The binder covered a largely helical surface of a Sel1 repeat family protein from an Acidobacteriota bacterium, where aromatic and aliphatic side chains lay among polar and charged ones. It was a 122-residue nanobody, numbered here sequentially rather than by an antibody scheme. All structures and binding outcomes were computed, not measured.

Target sequence: MSSAGSQPTQLPDPEPGRTKKTLATPQQLWSSVQAGNTKAAVALADLYMRGDGVPVNCDQARVLLVVASKENNAEAIQRLQDLDQTGCPAP

Starting nanobody: QVQLQESGGGLVQAGGSLRLSCAASGNISNFLLMGWYRQAPGKERELVAGIIGSGSTIYADSVKGRFTISRDNAKNTVYLQMNSLKPEDTAVYYCAVYLFGNPATPEFKSYWGQGTQVTVSS

A model of the two together, with the target as the first chain:
């Protein structure tokens, strides 16, 4: 949704130096992914691609994006296409 | 903790069918993705068919309409029915399961079978 996200009811954007506000820690995102939340899967994949709170791991990111895209998450579809075209922004 | 044992590969003529089986030991109920990958010589490994946690299925475009993934929970087994096989389906097929791991180390665990060769002759 707001990509980001913001979504709905929604929330104000973070300022410089603050963390992503509603998509909490990688651990919290994992719990949301287990509950079927495809936005959390995309958020967690983003963390894996840039190494934010987790080591860079594009294999983990790709699996999350594949799953989310099959649940019709448009951001996941786009991210998976980007990953296929430009590769992992790896270290 | 989880072991995967594959069976059902072999040599078959184009147009034929094979059914791959993957028996899992251990608890795989909390999976992100389970299914089948394949790797042909000189190519990257690719997801062929999968079941995700919601129960939905995934197929590579190249196998849609020809392959069917299914699961038997009572036997803890995943199947890949492969019909209308083509020479380009020749590959080593791997059963794989991605499980949610410990939340403190948010990395899913992947488990893989040994691989089974499928060869489709023209």
């Amino acid at each position: 949704m707001s990509s980001a996200g913001s979504q709905p009811t929604q929330l104000p954007d973070p300022e410089p130096g603050r963390t992503k506000k509603t998509l909490a820690t990688p651990q919290q995102l994992w719990s949301s992914v287990q509950a079927g939340n495809t936005k959390a899967a995309v958020a967690l994949a983003d963390l894996y691609m840039r190494g934010d709170g987790v080591p860079v791991n594009c294999d983990q990111a790709r699996v999350l994006l594949v799953v989310a895209s099959k649940e019709n998450n448009a951001e996941a579809i786009q991210r998976l296409q980007d990953l296929d075209q430009t590769g992992c922004p790896a270290p | 903790q989880v072991q995967l044992q594959e069976s059902g590969g072999g040599l078959v003529q184009a147009g034929g069918s094979l059914r791959l089986s993957c028996a899992a030991s251990g608890n795989i109920s909390n999976f992100l993705l389970m299914g089948w990958y394949r790797q042909a010589p000189g190519k990257e490994r690719e997801l062929v068919a999968g079941i995700i946690g919601s129960g939905s299925t995934i197929y590579a475009d190249s196998v849609k309409g020809r392959f069917t993934i299914s699961r038997d929970n009572a036997k803890n087994t995943v199947y890949l029915q492969m019909n209308s096989l083509k020479p380009e389906d020749t590959a080593v097929y791997y059963c794989a399961v991605y499980l949610f791991g410990n939340p403190a180390t948010p990395e899913f665990k992947s488990y893989w079978g040994q691989g089974t060769q499928v060869t489709v002759s023209s």

Each variant carried one mutation in the nanobody and was compared with the parent, the best design up to that point.

Y98S changed Tyr98 in CDR3, which rested against the target's Val63. The result was a predicted loss. Ser98 made no stable contact, probably being too short, and new contacts from binder Ile58 to target Val66 and from the binder's Pro103 backbone to target Gln27 did not compensate.

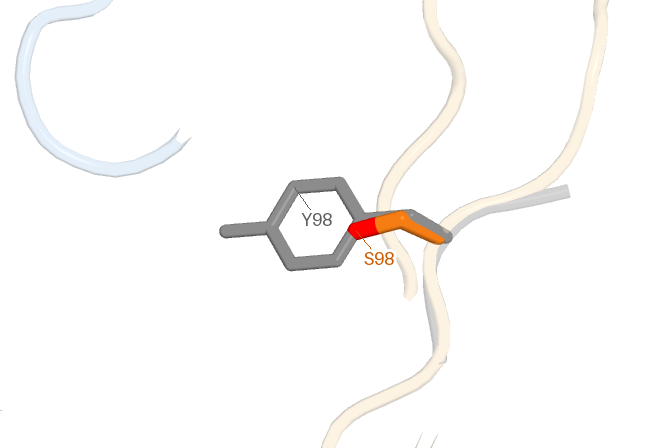
Y98S, with the old binder overlaid on the new pose and no target residue near enough to draw; close-ups show old side chains in gray, new ones in orange and target residues in blue. These views use one predicted model apiece and draw its polar contacts as dashes; only those that persist from model to model count as bonds in the text.

Y98I replaced the same tyrosine, over target Val63, with a branched aliphatic residue. A loss was again predicted. Ile98 still reached Val63, so that contact alone seemed insufficient; both substitutions suggested that tyrosine's ring or hydroxyl mattered.

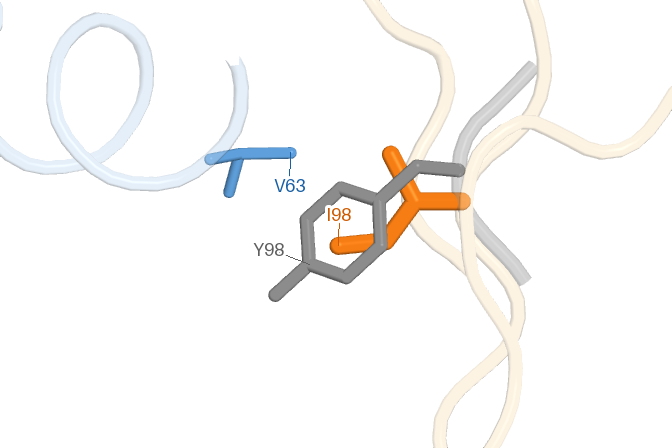
Y98I beside target Val63.

A104N altered a CDR3 alanine that only grazed the target's Gln27. Predicted binding was essentially unchanged. Asn104 was just as peripheral, its amide apparently finding no useful partner.

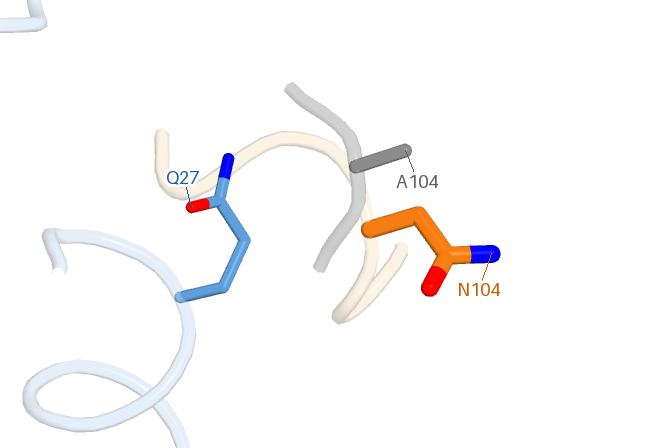
A104N beside target Gln27.

F100H exchanged the CDR3 phenylalanine lying against target Trp30, Val33 and Gln34. This brought a predicted loss. His100 touched the same residues, but its smaller, more polar ring probably suited the tryptophan and valine less well.

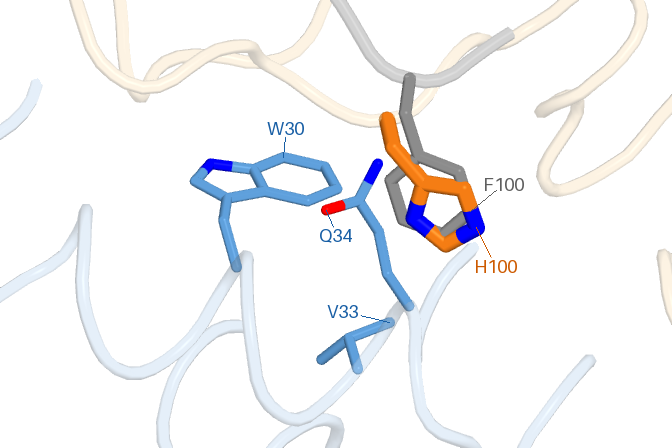
F100H with target Trp30, Val33 and Gln34.

I58V shortened Ile58 in CDR2, which leaned on the target's Lys70. The prediction was neutral. Val58 kept Lys70 and, along with binder Leu47, met target Val66, while binder Ile52 lost target Glu71. These changes may have offset each other.

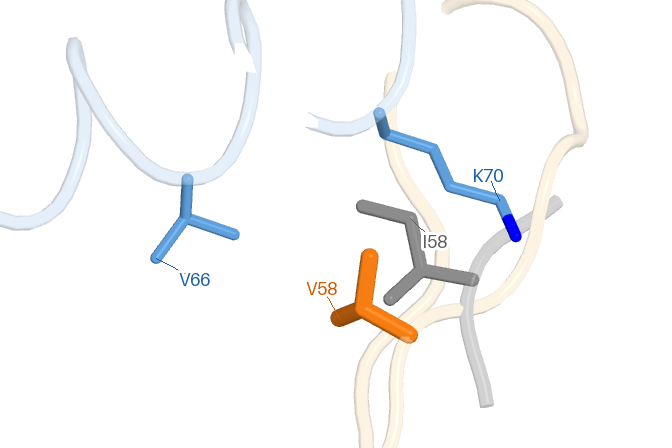
I58V with target Val66 and Lys70.

I58F put an aromatic ring in place of that isoleucine next to target Lys70. Neither gain nor loss was predicted. Phe58 touched both Val66 and Lys70, and the position appeared to accept hydrophobic side chains of quite different sizes.

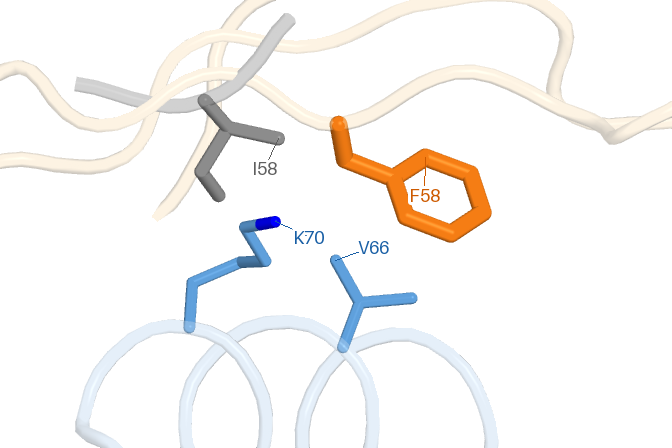
I58F with target Val66 and Lys70.

E107D trimmed a CDR3 glutamate that brushed target Trp30, Tyr48 and Gln60. The variant was predicted to be level with the parent. Asp107 remained marginally near Trp30 and Tyr48, and binder Pro103 settled against Trp30. With the charge conserved and the original contacts faint, little was probably at stake.

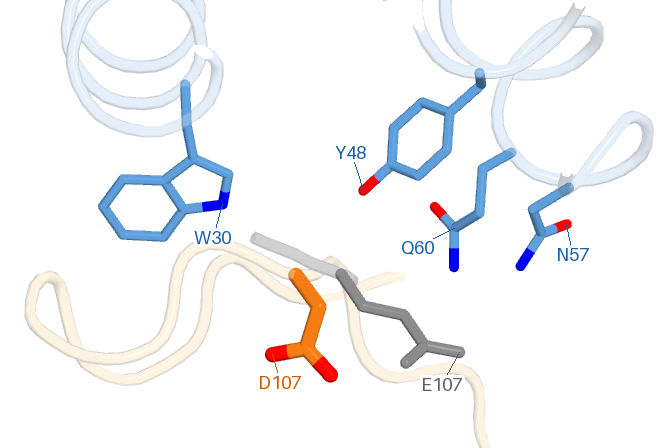
E107D with target Trp30, Tyr48, Asn57 and Gln60.

L33I swapped a CDR1 leucine, in light contact with target Val63 and Val67, for its isomer. No appreciable change was predicted. Ile33 touched those valines just as lightly, consistent with its similar size and hydrophobicity.

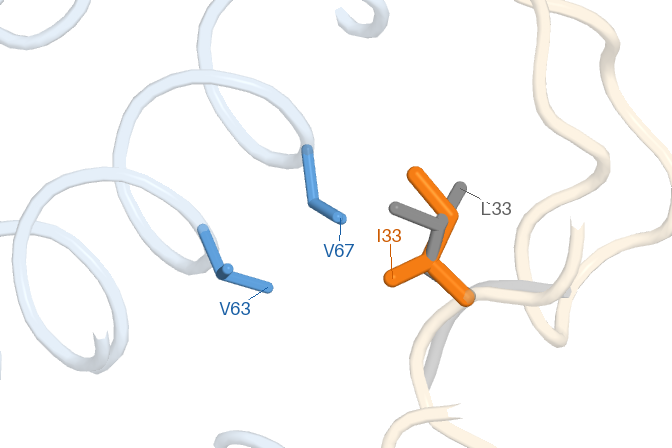
L33I with target Val63 and Val67.

F108Y added a hydroxyl to Phe108 in CDR3, which nestled among target Trp30, Gln60, Val63 and Leu64 and hydrogen-bonded to Gln60 through its backbone. A predicted loss followed. Tyr108 retained Trp30 and Gln60, including the bond, but exchanged Val63 and Leu64 for target Tyr48. Binder Pro106 lost its packing on Trp30 and its backbone bond to Tyr48, and binder Ile52 left target Glu71. The hydroxyl probably fitted poorly in this largely nonpolar site, displacing the ring and disturbing the loop.

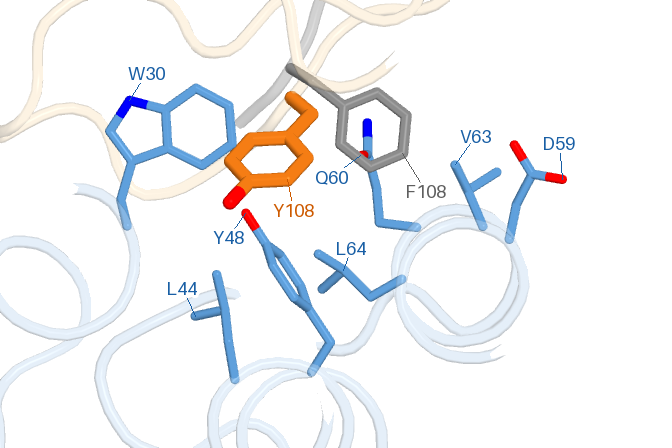
F108Y with target Trp30, Leu44, Tyr48, Asp59, Gln60, Val63 and Leu64.

Y59G removed the side chain of Tyr59 in CDR2, which scarcely reached the target's Lys70. Predicted binding held steady. Gly59 had no persistent contact, suggesting that the tyrosine had contributed little to the interface.

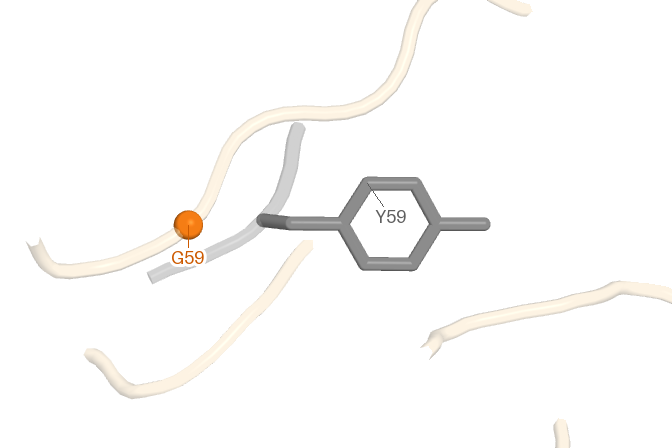
Y59G, with no target residue near enough to draw.

L32F enlarged Leu32 in CDR1, which sat on target Val63 and Val67. The mutation gave a predicted gain, and this variant became the parent. Phe32 kept both valines and extended to target Val33 and Leu64, while binder Glu107 came to rest on target Gln60. The larger ring probably filled a hydrophobic patch that leucine had only partly covered.

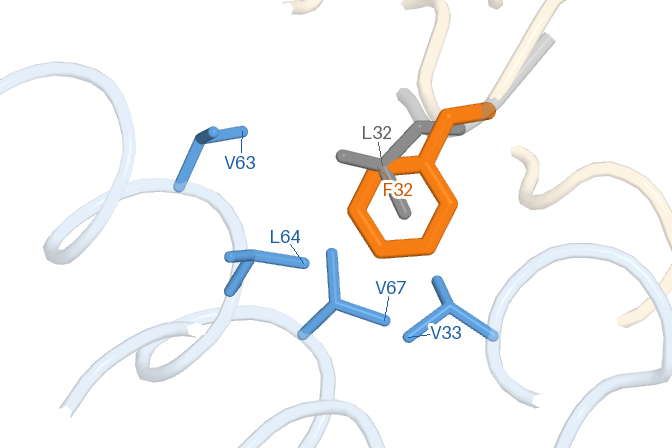
L32F with target Val33, Val63, Leu64 and Val67.

F100P substituted proline for the phenylalanine covering target Trp30, Val33 and Gln34. Against the new parent, it was a predicted loss. Pro100 only skimmed Trp30 and Gln34. Binder Phe32 also lost target Leu64, binder Leu33 lost target Val67, and a backbone hydrogen bond from binder Ala104 to target Gln27 disappeared. Like histidine, proline lacked the broad nonpolar face that this site seemed to need, and it may also have constrained the loop.

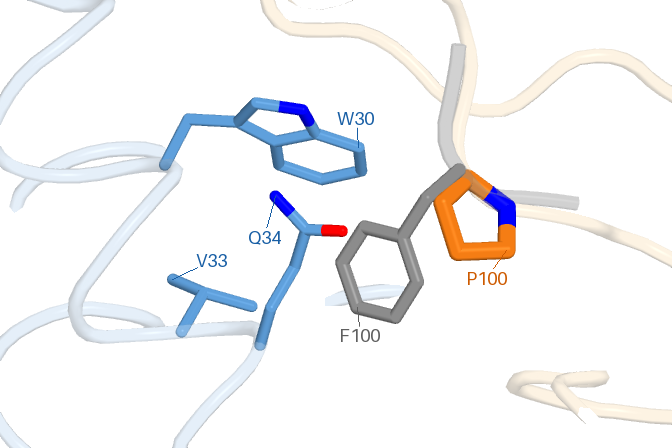
F100P with target Trp30, Val33 and Gln34.

N102D introduced a negative charge at a CDR3 asparagine that had only glancing contact with the target's Trp30. A gain was predicted, and the mutation was carried forward alongside L32F. Asp102 remained at the fringe of Trp30, and the backbone bond between binder Ala104 and target Gln27 was lost. The contacts therefore did not explain the gain.

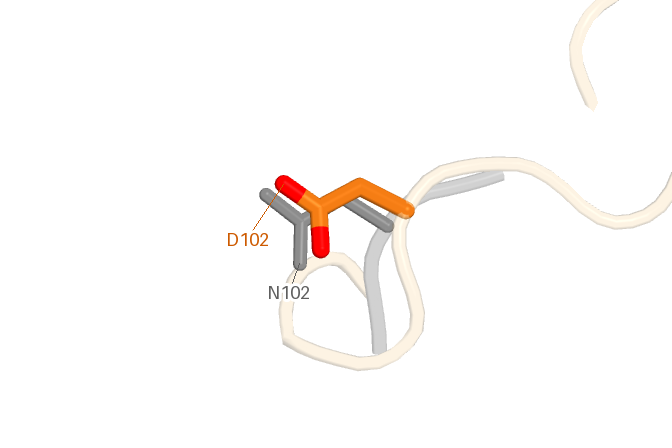
N102D, with no target residue near enough to draw.

F100P was then tested in this double mutant, where Phe100 still lay on target Trp30, Val33 and Gln34. Once more the prediction was a loss. Pro100 again made only faint contact with Trp30 and Gln34, and a new backbone hydrogen bond from binder Thr105 to Trp30 apparently could not replace the ring's packing.

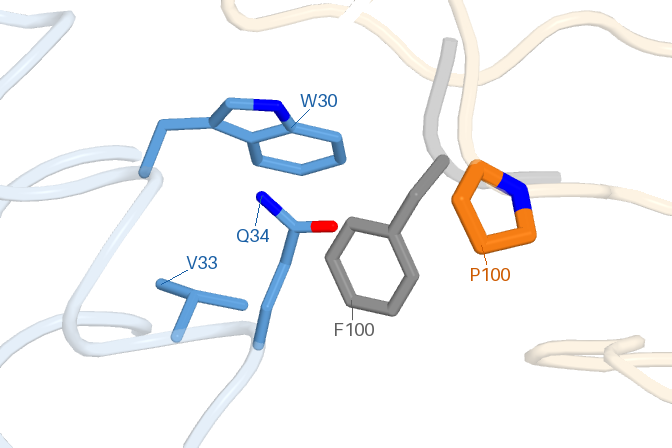
F100P in the double mutant, with target Trp30, Val33 and Gln34.

F108M placed a flexible side chain where phenylalanine contacted target Trp30, Gln60, Val63 and Leu64. The variant showed a predicted loss. Met108 preserved all these contacts and the backbone bond to Gln60, so the difference presumably lay in the quality of the fit, with a flat, rigid, nonpolar ring filling the site better.

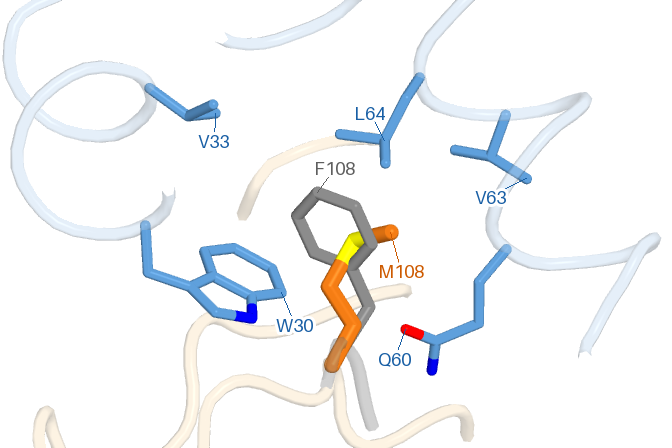
F108M with target Trp30, Val33, Gln60, Val63 and Leu64.

L33H changed Leu33, which in this parent was seated against target Val63 and Val67. The predicted outcome was a loss. His33 held only Val63, and binder Tyr98 lost the hydrogen bond it had been making to target Asp59. Given that isoleucine had been tolerated earlier, the valines seemed to prefer an aliphatic neighbor to a polar ring.

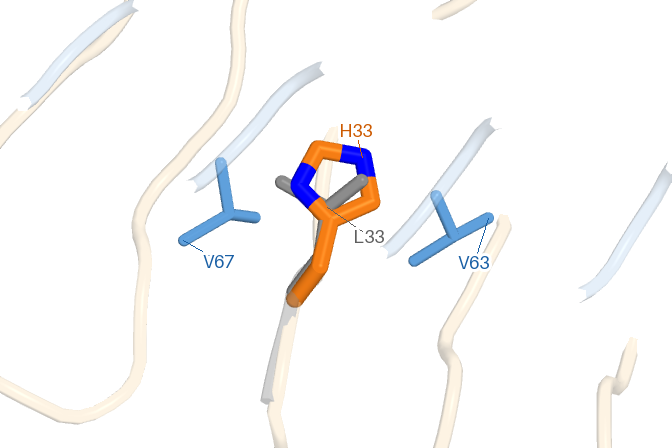
L33H with target Val63 and Val67.

P103S replaced a CDR3 proline at the very edge of the target's Trp30. It made no real difference to predicted binding. Ser103 had no lasting contact, implying that neither the proline's slight touch nor its rigidity was important.

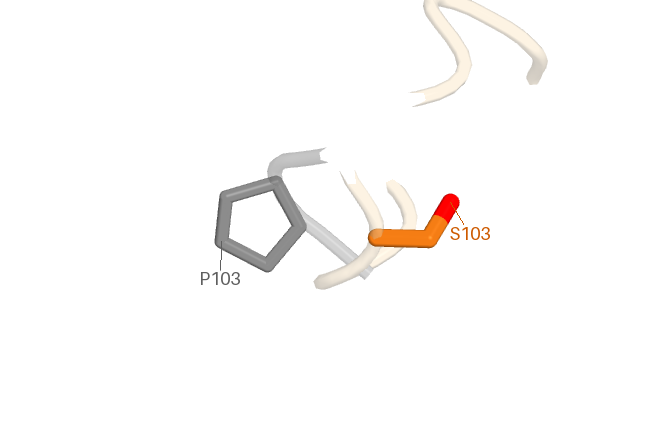
P103S, with the old binder overlaid on the new pose and no target residue near enough to draw.

F108K put a charged residue in place of the phenylalanine set among target Trp30, Gln60, Val63 and Leu64. The predicted loss was large. The binder shifted on the target, and Lys108 made no stable contact. Binder Pro106 lost target Pro26 and Trp30 and its backbone bond to target Tyr48, although binder Tyr98 picked up Gln60. Burying a charge here was probably too costly, leaving the loop without its anchor.

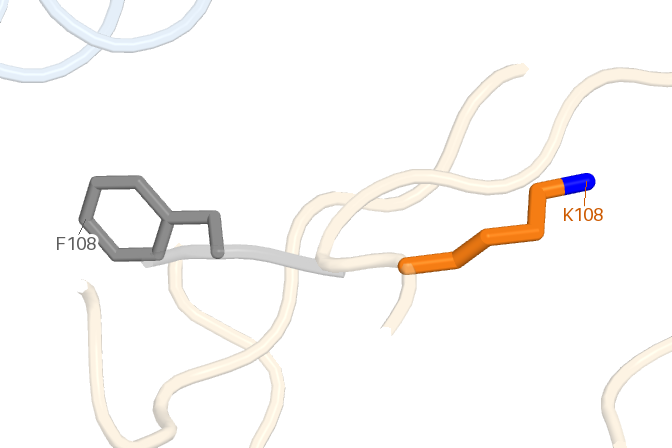
F108K, with the old binder overlaid on the new pose and no target residue near enough to draw.

P106G removed the ring of Pro106 in CDR3, which lay against target Pro26 and Trp30 while its backbone hydrogen-bonded to target Tyr48. This produced a predicted loss. Gly106 kept only the hydrogen bond, and binder Glu107 moved from target Gln60 to Tyr48. The proline had probably supplied both nonpolar surface and loop rigidity.

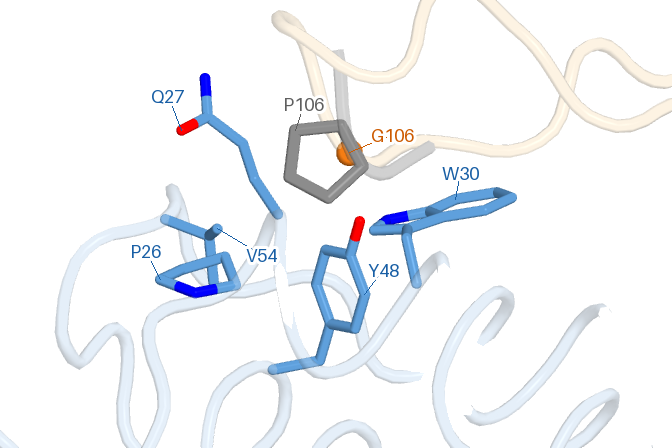
P106G with target Pro26, Gln27, Trp30, Tyr48 and Val54.

The best design overall combined L32F and N102D. It showed a large predicted gain over the starting nanobody, and its interface was modelled with moderate confidence.

Final nanobody: QVQLQESGGGLVQAGGSLRLSCAASGNISNFFLMGWYRQAPGKERELVAGIIGSGSTIYADSVKGRFTISRDNAKNTVYLQMNSLKPEDTAVYYCAVYLFGDPATPEFKSYWGQGTQVTVSS

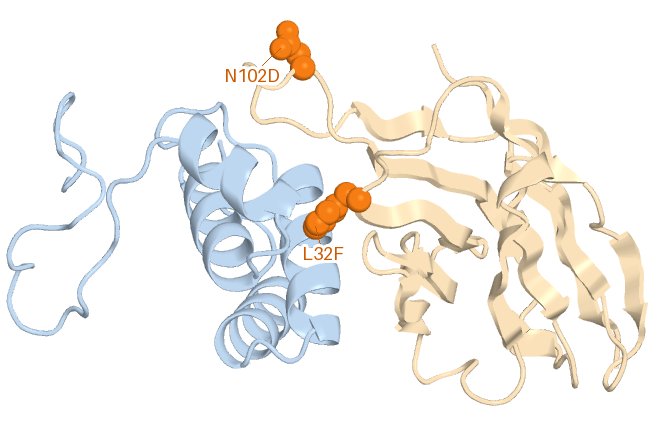
The whole final complex, with the target in pale blue, the binder in pale orange and side chains that differ from the start as orange spheres.

The predictions favored a binder that covered the target's Trp30, Val33, Val63, Leu64 and Val67 with well-fitted nonpolar side chains. Phenylalanine was preferred at binder positions 32, 100 and 108, with Phe108 also bonding to target Gln60 through its backbone. Around this core, the binder did best with Pro106 against target Pro26 and Trp30, Tyr98 against target Val63 and Asp59, and an aliphatic residue at 33. Aspartate was favored over asparagine at 102, for no evident structural reason. Binder Ile52 contacted target Val67 and Glu71 but was never varied. Position 58 accepted small or large hydrophobic residues, and positions 59, 103, 104 and 107 tolerated the substitutions tried.

The changes to avoid, according to the predictions, were histidine at binder position 33 or 100, proline at 100, serine or isoleucine at 98, glycine at 106, and tyrosine, methionine or above all lysine at 108.